# Side-chain changes in a minibinder against a plant TLDc protein

The target was a TLDc domain-containing protein from flowering plants (Mesangiospermae), possibly a single domain of a larger protein. Its site consisted of largely hydrophobic β-strands and neighbouring loops, and the binder was a 63-residue miniprotein.

Target sequence: MLLYSTLKHGISLRTLIRKSAELPGPCLLITGDRKGAVFGAMLECPLKPTPKRKYQGTNQTFVFTTVYGEPRLFRPTGANRYYYICLNDLLAVGGGGNFALCLDGELLTGSSGPSETFGNSCLAHNQDFDLNNVEVNLCSFDPFFNNILLVI

Starting binder sequence: MTLAEAFRNAPLGVTQRVRIDGRDYSAAFTRMEDRRGDEYVVGLFMPDDAPTVEIVAMRVRAR

Modelled complex:
Amino acid sequence: MLLYSTLKHGISLRTLIRKSAELPGPCLLITGDRKGAVFGAMLECPLKPTPKRKYQGTNQTFVFTTVYGEPRLFRPTGANRYYYICLNDLLAVGGGGNFALCLDGELLTGSSGPSETFGNSCLAHNQDFDLNNVEVNLCSFDPFFNNILLVI
Amino acid sequence: MTLAEAFRNAPLGVTQRVRIDGRDYSAAFTRMEDRRGDEYVVGLFMPDDAPTVEIVAMRVRAR
Repeated sequence: MLLYSTLKHGISLRTLIRKSAELPGPCLLITGDRKGAVFGAMLECPLKPTPKRKYQGTNQTFVFTTVYGEPRLFRPTGANRYYYICLNDLLAVGGGGNFALCLDGELLTGSSGPSETFGNSCLAHNQDFDLNNVEVNLCSFDPFFNNILLVI
Repeated sequence: MTLAEAFRNAPLGVTQRVRIDGRDYSAAFTRMEDRRGDEYVVGLFMPDDAPTVEIVAMRVRAR
């Protein structure tokens, strides 16, 4: 179920956070760079902004990318519990070294690098990038089919 | 093969090639649990013939 898209709801992390509160459950953050990579993270909705940088989430968090020519998924390594941080102006996933994925409050730019949390490589073509479309999808509990999302 | 068949025995953390409805994909799968204990497999599918990715989550166990 699509909760948020920059194409439909505008470019705002605050709007993304507000839309994430429509239904609770596992939700898939999907975005990309301008060079055709698709990447993102499995998070838990509602996304709850905190006043300070405070890690949230569980070991069910993971990140993924297509930048290496095939789908790659990175689960928590167990080295730390730095799953994600949600502020009104920052969404960061992973830690211990780099954030695996970090989005600015206007959803215009992001960054990615290797994190201890997920043991990932950079998820994008470059460590710093301009964002493509950003979407948040609630995972469906339909017994036959679940969320299907295409990002170019 | 069918989409359900691709999920049934999906090796986790390994990219594999699958053919679904005559279209070839590279696919990777991981497992997750929601807070109620229901299990899901999440699959990422990259078709060979388009610059797209399809993401599907399928419940492995209902309860």

The target's strands contributed Leu28, Ile30, Val38, Phe62, Phe64 and Leu73, among others. Loops supplied Gln60, Arg75, residues from Thr66 to Pro71, and much of the tail from Cys139 to Ile152.

All structures and effects on binding described here were predicted by computation, not measured. Each variant was made by changing the running best, initially the starting binder, and was compared with it.

## 1. Leu44→Tyr

Leu44→Tyr gave much lower predicted affinity. The leucine, on the binder's third strand, had rested against target Phe64, Pro71 and Leu73, whereas the variant could not be placed reliably. This nonpolar patch probably had no room for a larger ring tipped with a hydroxyl.

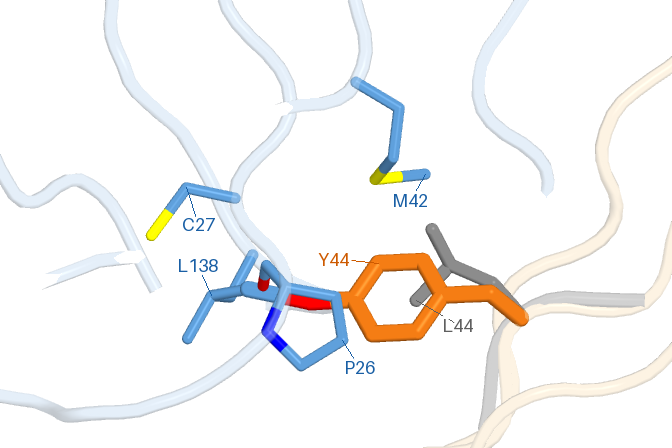
Leu44→Tyr with target Pro26, Cys27, Met42 and Leu138 in blue, the old side chain in gray and the new in orange, and the old binder overlaid on the new pose. Dashes in these pictures mark polar contacts in a single prediction; a bond that most other predictions lack is treated as absent in the text.

## 2. Thr30→Leu

The predicted effect of Thr30→Leu was negative. From the binder's second strand, threonine had touched target Phe62 and Leu73 and hydrogen-bonded to Arg75. Leucine cannot make that side-chain bond, a plausible cost, although no dependable model of the variant complex emerged.

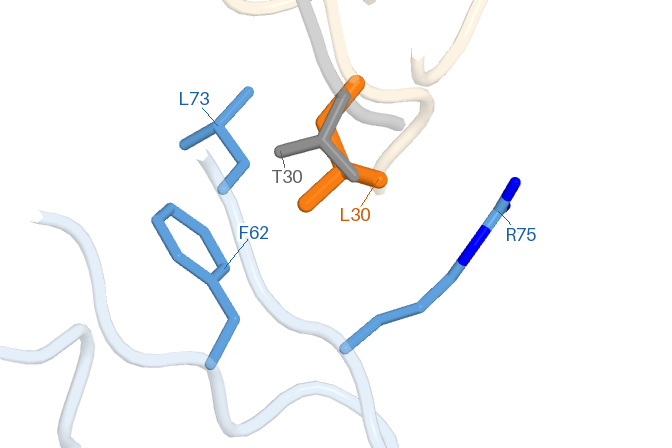
Thr30→Leu with target Phe62, Leu73 and Arg75.

## 3. Ile55→Tyr

Ile55→Tyr left predicted affinity about the same and was not kept. The fourth-strand isoleucine had contacted target Leu28, Ile30 and Phe64, with a backbone hydrogen bond to Ile148. In a shifted pose, tyrosine met target Leu28, Asn137 and Cys139 and bonded to the Leu138 backbone. These gains may have offset the losses, which extended to binder Val42, Leu44 and Val53.

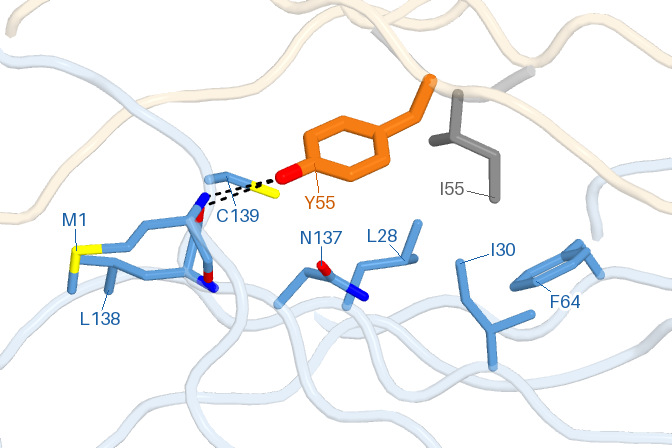
Ile55→Tyr with target residues including Leu28, Ile30, Phe64 and Asn137 to Cys139.

## 4. Met46→Asn

Predicted affinity was lower with Met46→Asn. The third-strand methionine had lain along target Thr66, Gly69, Glu70 and Pro71, and the binder's placement became uncertain without it. A short, polar amide was probably unable to cover this loop as the flexible, nonpolar chain had.

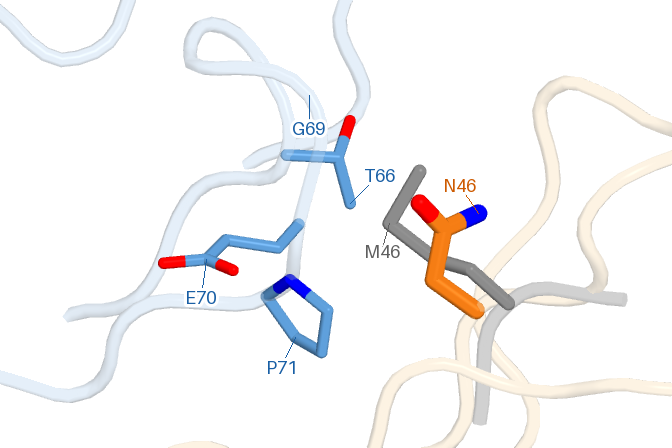
Met46→Asn with target Thr66, Gly69, Glu70 and Pro71.

## 5. Glu54→Phe

Glu54→Phe had a neutral predicted effect and was set aside. Either side chain at this fourth-strand position leaned on target Leu150, and binder Ala57 gained contact with target Phe141. Neither the charge nor the ring appeared decisive.

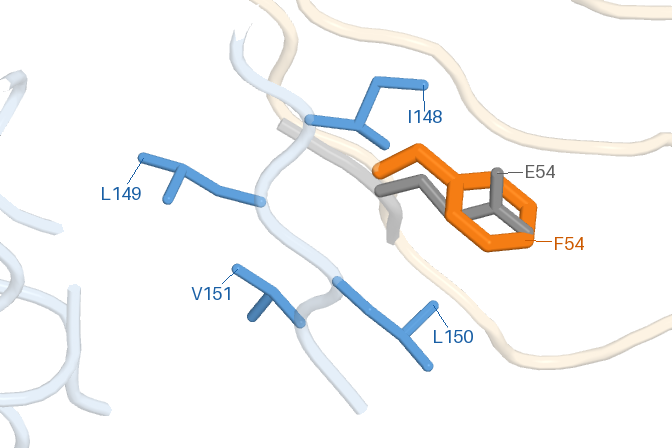
Glu54→Phe with target Ile148 to Val151.

## 6. Val42→Arg

With Val42→Arg, the predicted effect was strongly negative. The third-strand valine had sat against target Phe62, and no credible arrangement was found for the variant. Forcing a long, charged side chain onto an aromatic surface probably cost both space and hydration.

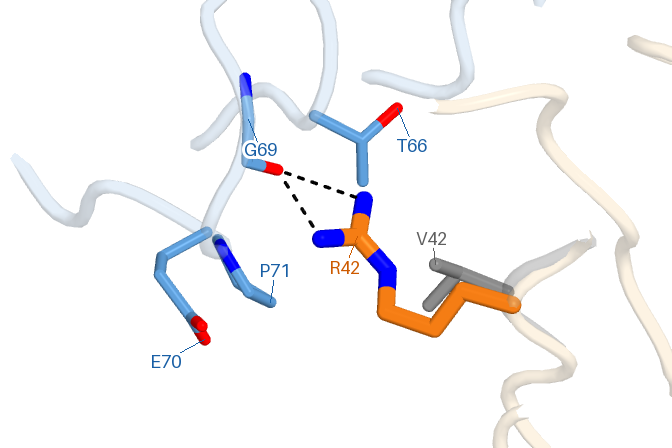
Val42→Arg with target Thr66, Gly69, Glu70 and Pro71, the old binder overlaid on the new pose.

## 7. Gly13→Asn

Gly13→Asn gave higher predicted affinity, and the variant became the running best. The loop glycine had made no persistent contact, and asparagine only grazed target Arg75, so contacts hardly explained the gain. Replacing flexible glycine may have steadied the binder loop.

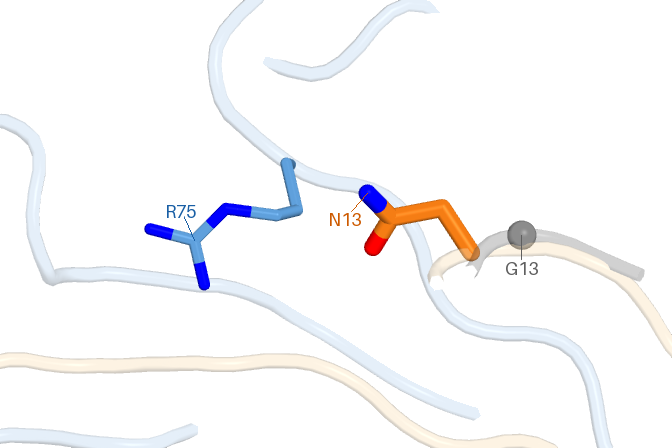
Gly13→Asn with target Arg75.

## 8. Val53→Leu

The predicted effect of Val53→Leu was positive, and the change was carried forward. This loop residue kept its contacts with target Val38 and Thr66 and now reached Phe64, although binder Ile55 lost touch with target Ile30. The longer aliphatic chain probably filled this hydrophobic area better.

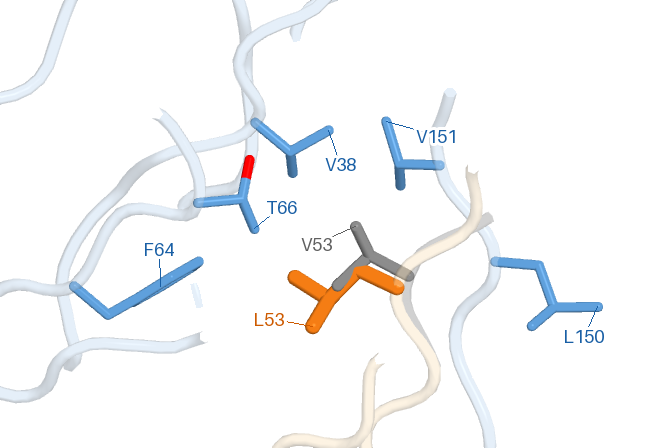
Val53→Leu with target Val38, Phe64, Thr66, Leu150 and Val151.

## 9. Ala28→Val

Ala28→Val raised predicted affinity and joined the running best. Both second-strand residues contacted target Pro71 and Leu73, and the branched valine presumably fitted more snugly. Nearby contacts were redistributed: binder Thr15 gained contact with target Pro71, while binder Leu44 parted from target Pro71 and Leu73.

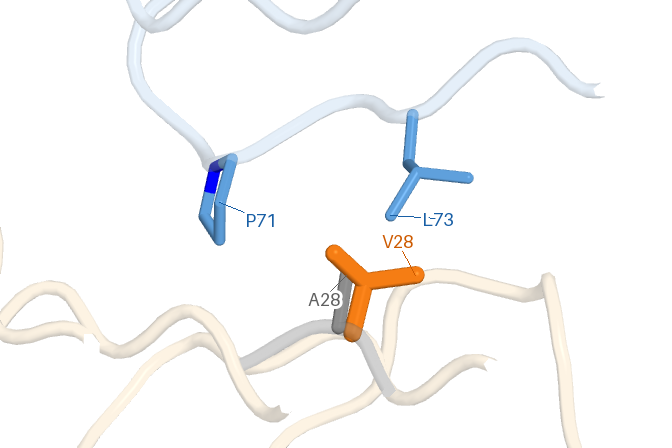
Ala28→Val with target Pro71 and Leu73.

## 10. Thr15→Trp

Predicted affinity was far lower after Thr15→Trp. The loop threonine had nestled against target Glu70 and Pro71, hydrogen-bonding to the latter's backbone. In a shifted pose, tryptophan instead met target Met42 and Phe141, with a backbone bond to Ser140, and binder Arg35, Leu53 and Glu54 lost interactions. The bulky indole apparently could not occupy the threonine's niche.

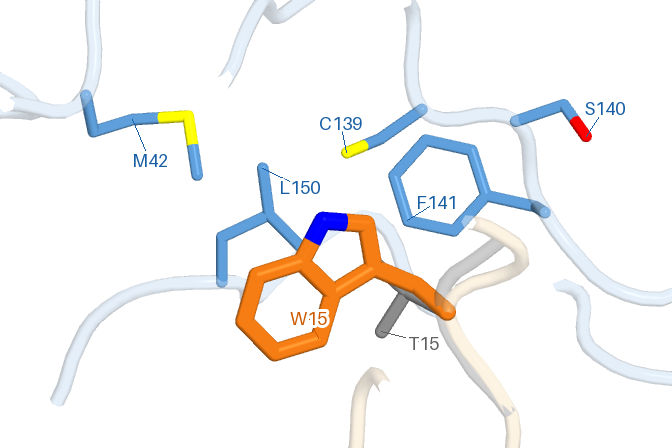
Thr15→Trp with target Met42, Cys139 to Phe141 and Leu150, the old binder overlaid on the new pose.

## 11. Thr52→Asp/Arg59→Ala

Thr52→Asp/Arg59→Ala had a strongly negative predicted effect. The binder moved, and its loop residue 52 brushed target Gly36 instead of Ile152. On the fourth strand, Arg59 had touched and backbone-bonded to target Asn146, whereas the alanine backbone bonded to Asn147. Binder Leu53 exchanged target Phe64 and Thr66 for Gly36, and binder Tyr40 left target Pro26. Lost hydrophobic contact may explain the result, but this variant did not separate the two changes.

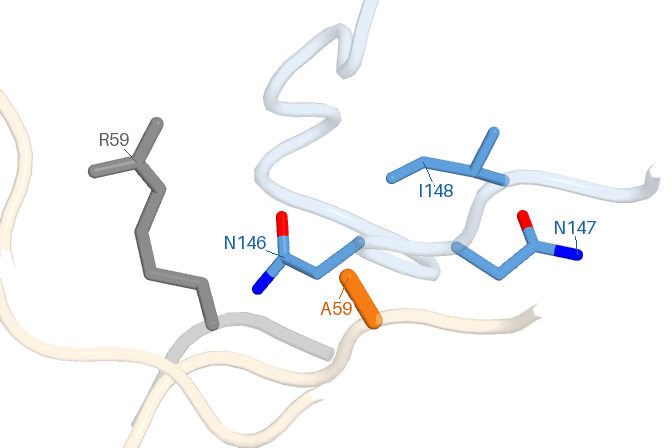
Arg59→Ala with target Asn146, Asn147 and Ile148, the old binder overlaid on the new pose.

## 12. Met46→Leu/Leu53→Val

Met46→Leu/Leu53→Val lowered predicted affinity. Binder Leu46 kept target Thr66, Glu70 and Pro71 but missed Gly69, while binder Val53 gave up target Phe64 and a backbone bond to Ile152. Both side chains had less reach. The return to valine may account for the decline, given variant 8, so the effect of Leu46 remained unresolved.

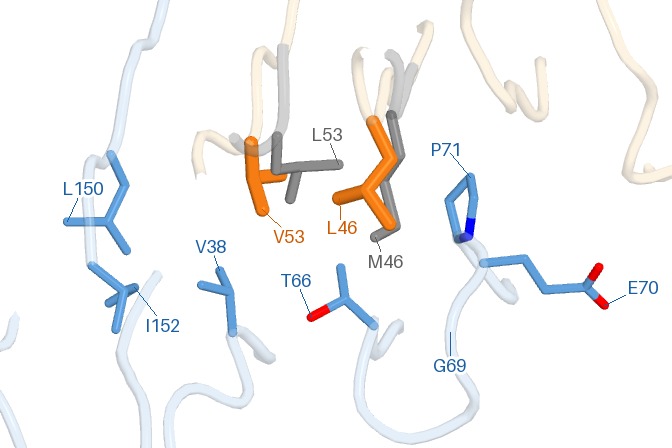
Met46→Leu/Leu53→Val with target residues including Val38, Thr66, Gly69, Pro71 and Ile152.

## 13. Met46→Pro

For Met46→Pro, predicted affinity was much lower. Methionine had spanned the target loop from Thr66 to Pro71, and the proline variant had no well-defined position on the target. Proline lacks both that reach and a backbone amide hydrogen, so it may also have distorted the binder's third strand.

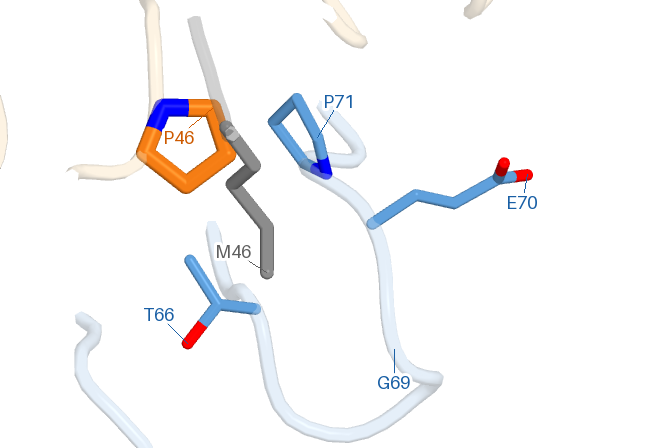
Met46→Pro with target Thr66, Gly69, Glu70 and Pro71.

## 14. Met32→Gly/Val56→Ile

Met32→Gly/Val56→Ile had a positive predicted effect, and both changes were kept. The second-strand methionine had contacted target Met42, Gln60 and Phe62, whereas glycine only skimmed Gln60. Binder residue 56, on the fourth strand, traded target Leu149 for faint contact with Asn146 and Ile148. Binder Leu53 and Ile55 also lost backbone bonds to the target's tail. The contacts did not explain the gain, and neither change could be credited alone.

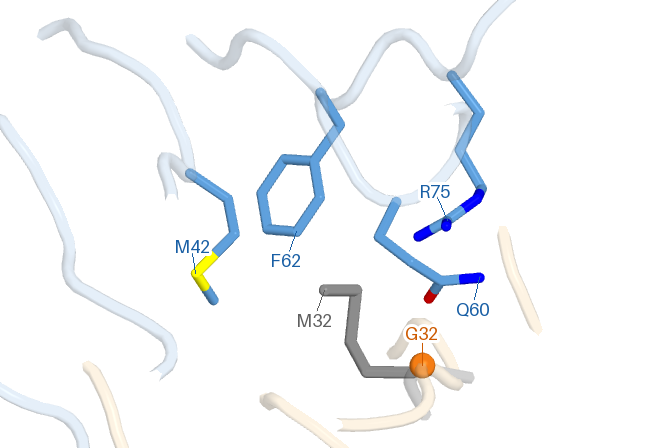
Met32→Gly with target Met42, Gln60, Phe62 and Arg75.

## 15. Ile56→Leu

Predicted affinity was essentially unchanged by Ile56→Leu, so isoleucine stayed. Leucine settled against target Asn147, replacing the marginal contacts with Asn146 and Ile148. The target's tail seemed to have little preference between these isomers.

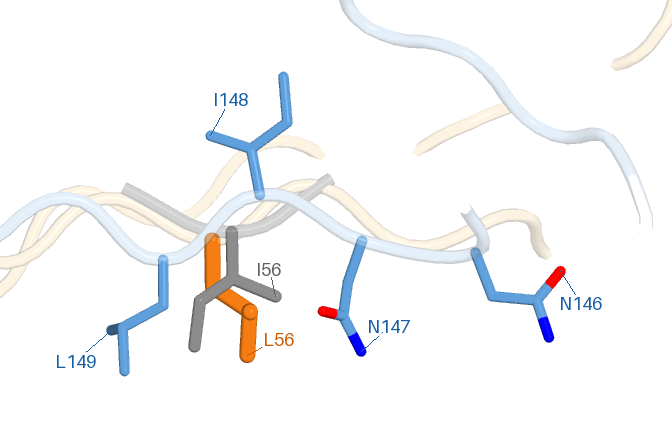
Ile56→Leu with target Asn146 to Leu149.

## 16. Thr30→Tyr

Thr30→Tyr sharply lowered predicted affinity. Tyrosine retained target Phe62 and Leu73, pressed against Gln60 and Arg75, and hydrogen-bonded to Gln60. However, target Arg75 lost its hydrogen bonds to both binder residue 30 and the binder Arg31 backbone. Together with variant 2, this suggested that a small side chain bonding to the target arginine mattered more than added surface.

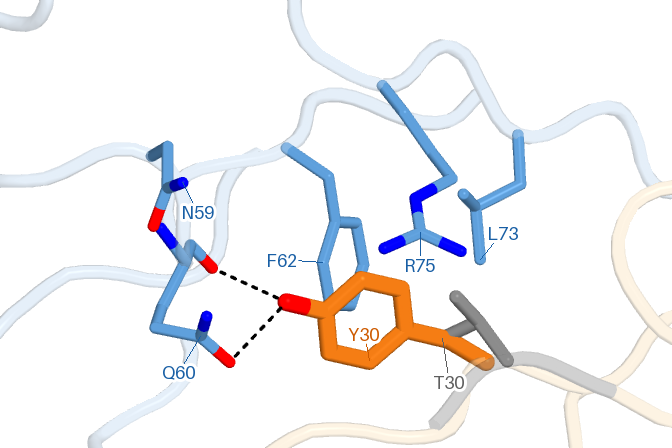
Thr30→Tyr with target Asn59, Gln60, Phe62, Leu73 and Arg75.

## 17. Thr52→Leu

The predicted effect of Thr52→Leu was neutral, and threonine was retained. It had rested on target Leu150, while leucine scarcely reached Val151. That loop contact probably contributed little.

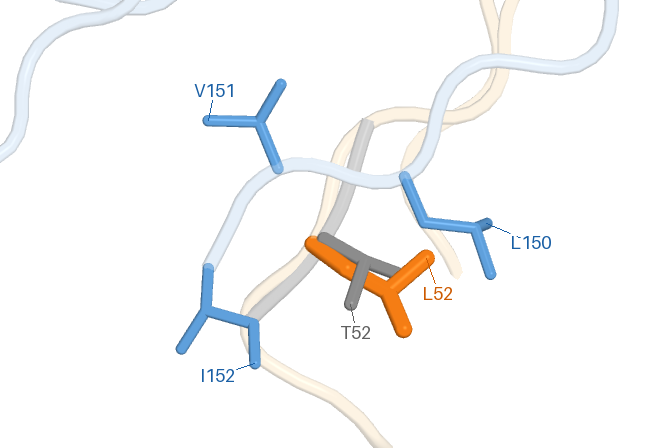
Thr52→Leu with target Leu150, Val151 and Ile152.

## 18. Arg59→Gly

Arg59→Gly made no appreciable difference to predicted affinity and was not adopted. Arginine had lain against target Phe141, which glycine hardly touched. The side chain therefore seemed dispensable, hinting that Thr52→Asp was the costlier change in variant 11, although the background and replacement differed.

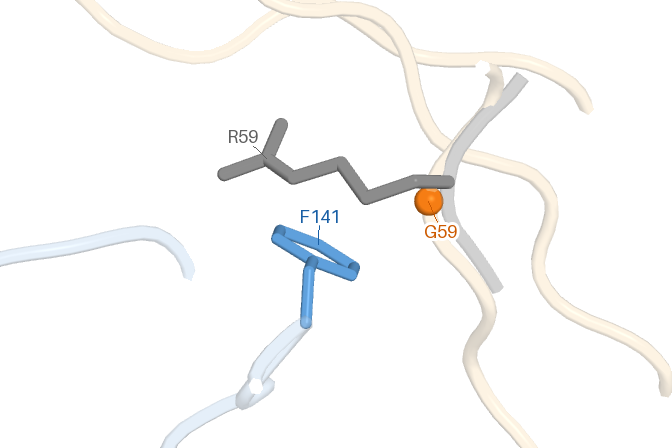
Arg59→Gly with target Phe141.

## The best design

Variant 14 was the best overall, carrying Gly13→Asn/Ala28→Val/Met32→Gly/Val53→Leu/Val56→Ile. Its predicted affinity was far higher than that of the starting binder, and its interface was modelled with confidence.

Final binder sequence: MTLAEAFRNAPLNVTQRVRIDGRDYSAVFTRGEDRRGDEYVVGLFMPDDAPTLEIIAMRVRAR

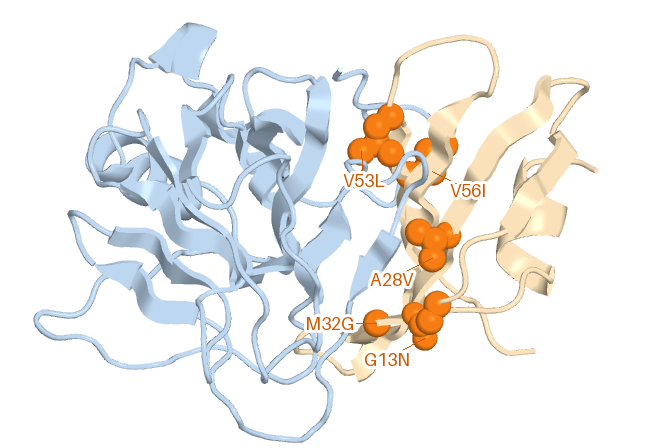
The whole final complex, with the target in pale blue, the binder in pale orange and side chains differing from the start as orange spheres.

## What the target wants from a binder

The predictions favored aliphatic side chains of suitable size over the target's hydrophobic strands. In the final model, binder Val28 covered target Pro71 and Leu73, binder Leu44 met target Phe64, and binder Leu53 met target Val38 and Thr66. Binder Ile55 lay against target Leu28, Ile30 and Phe64, though tyrosine was tolerated there. Along the target loop from Thr66 to Pro71, the long, flexible binder Met46 was preferred to asparagine or proline.

Beside this patch, the predictions favored small hydrogen-bonding residues: binder Thr15 for the target Pro71 backbone and binder Thr30 for target Arg75. Backbone bonds from binder Arg31 and Glu33, and a salt bridge between binder Arg35 and target Glu44, were also present but untested. Binder Asn13 and the Gly32/Ile56 pair were favored for unclear reasons, while binder positions 52, 54, 56 and 59 each tolerated a single substitution.

The predictions argued against large aromatics at binder positions 15, 30 and 44, leucine at 30, arginine at 42, and the Asp52/Ala59 pair. Modest increases in nonpolar size, as at binder positions 28 and 53, fared better than bulk that displaced the threonines' hydrogen bonds.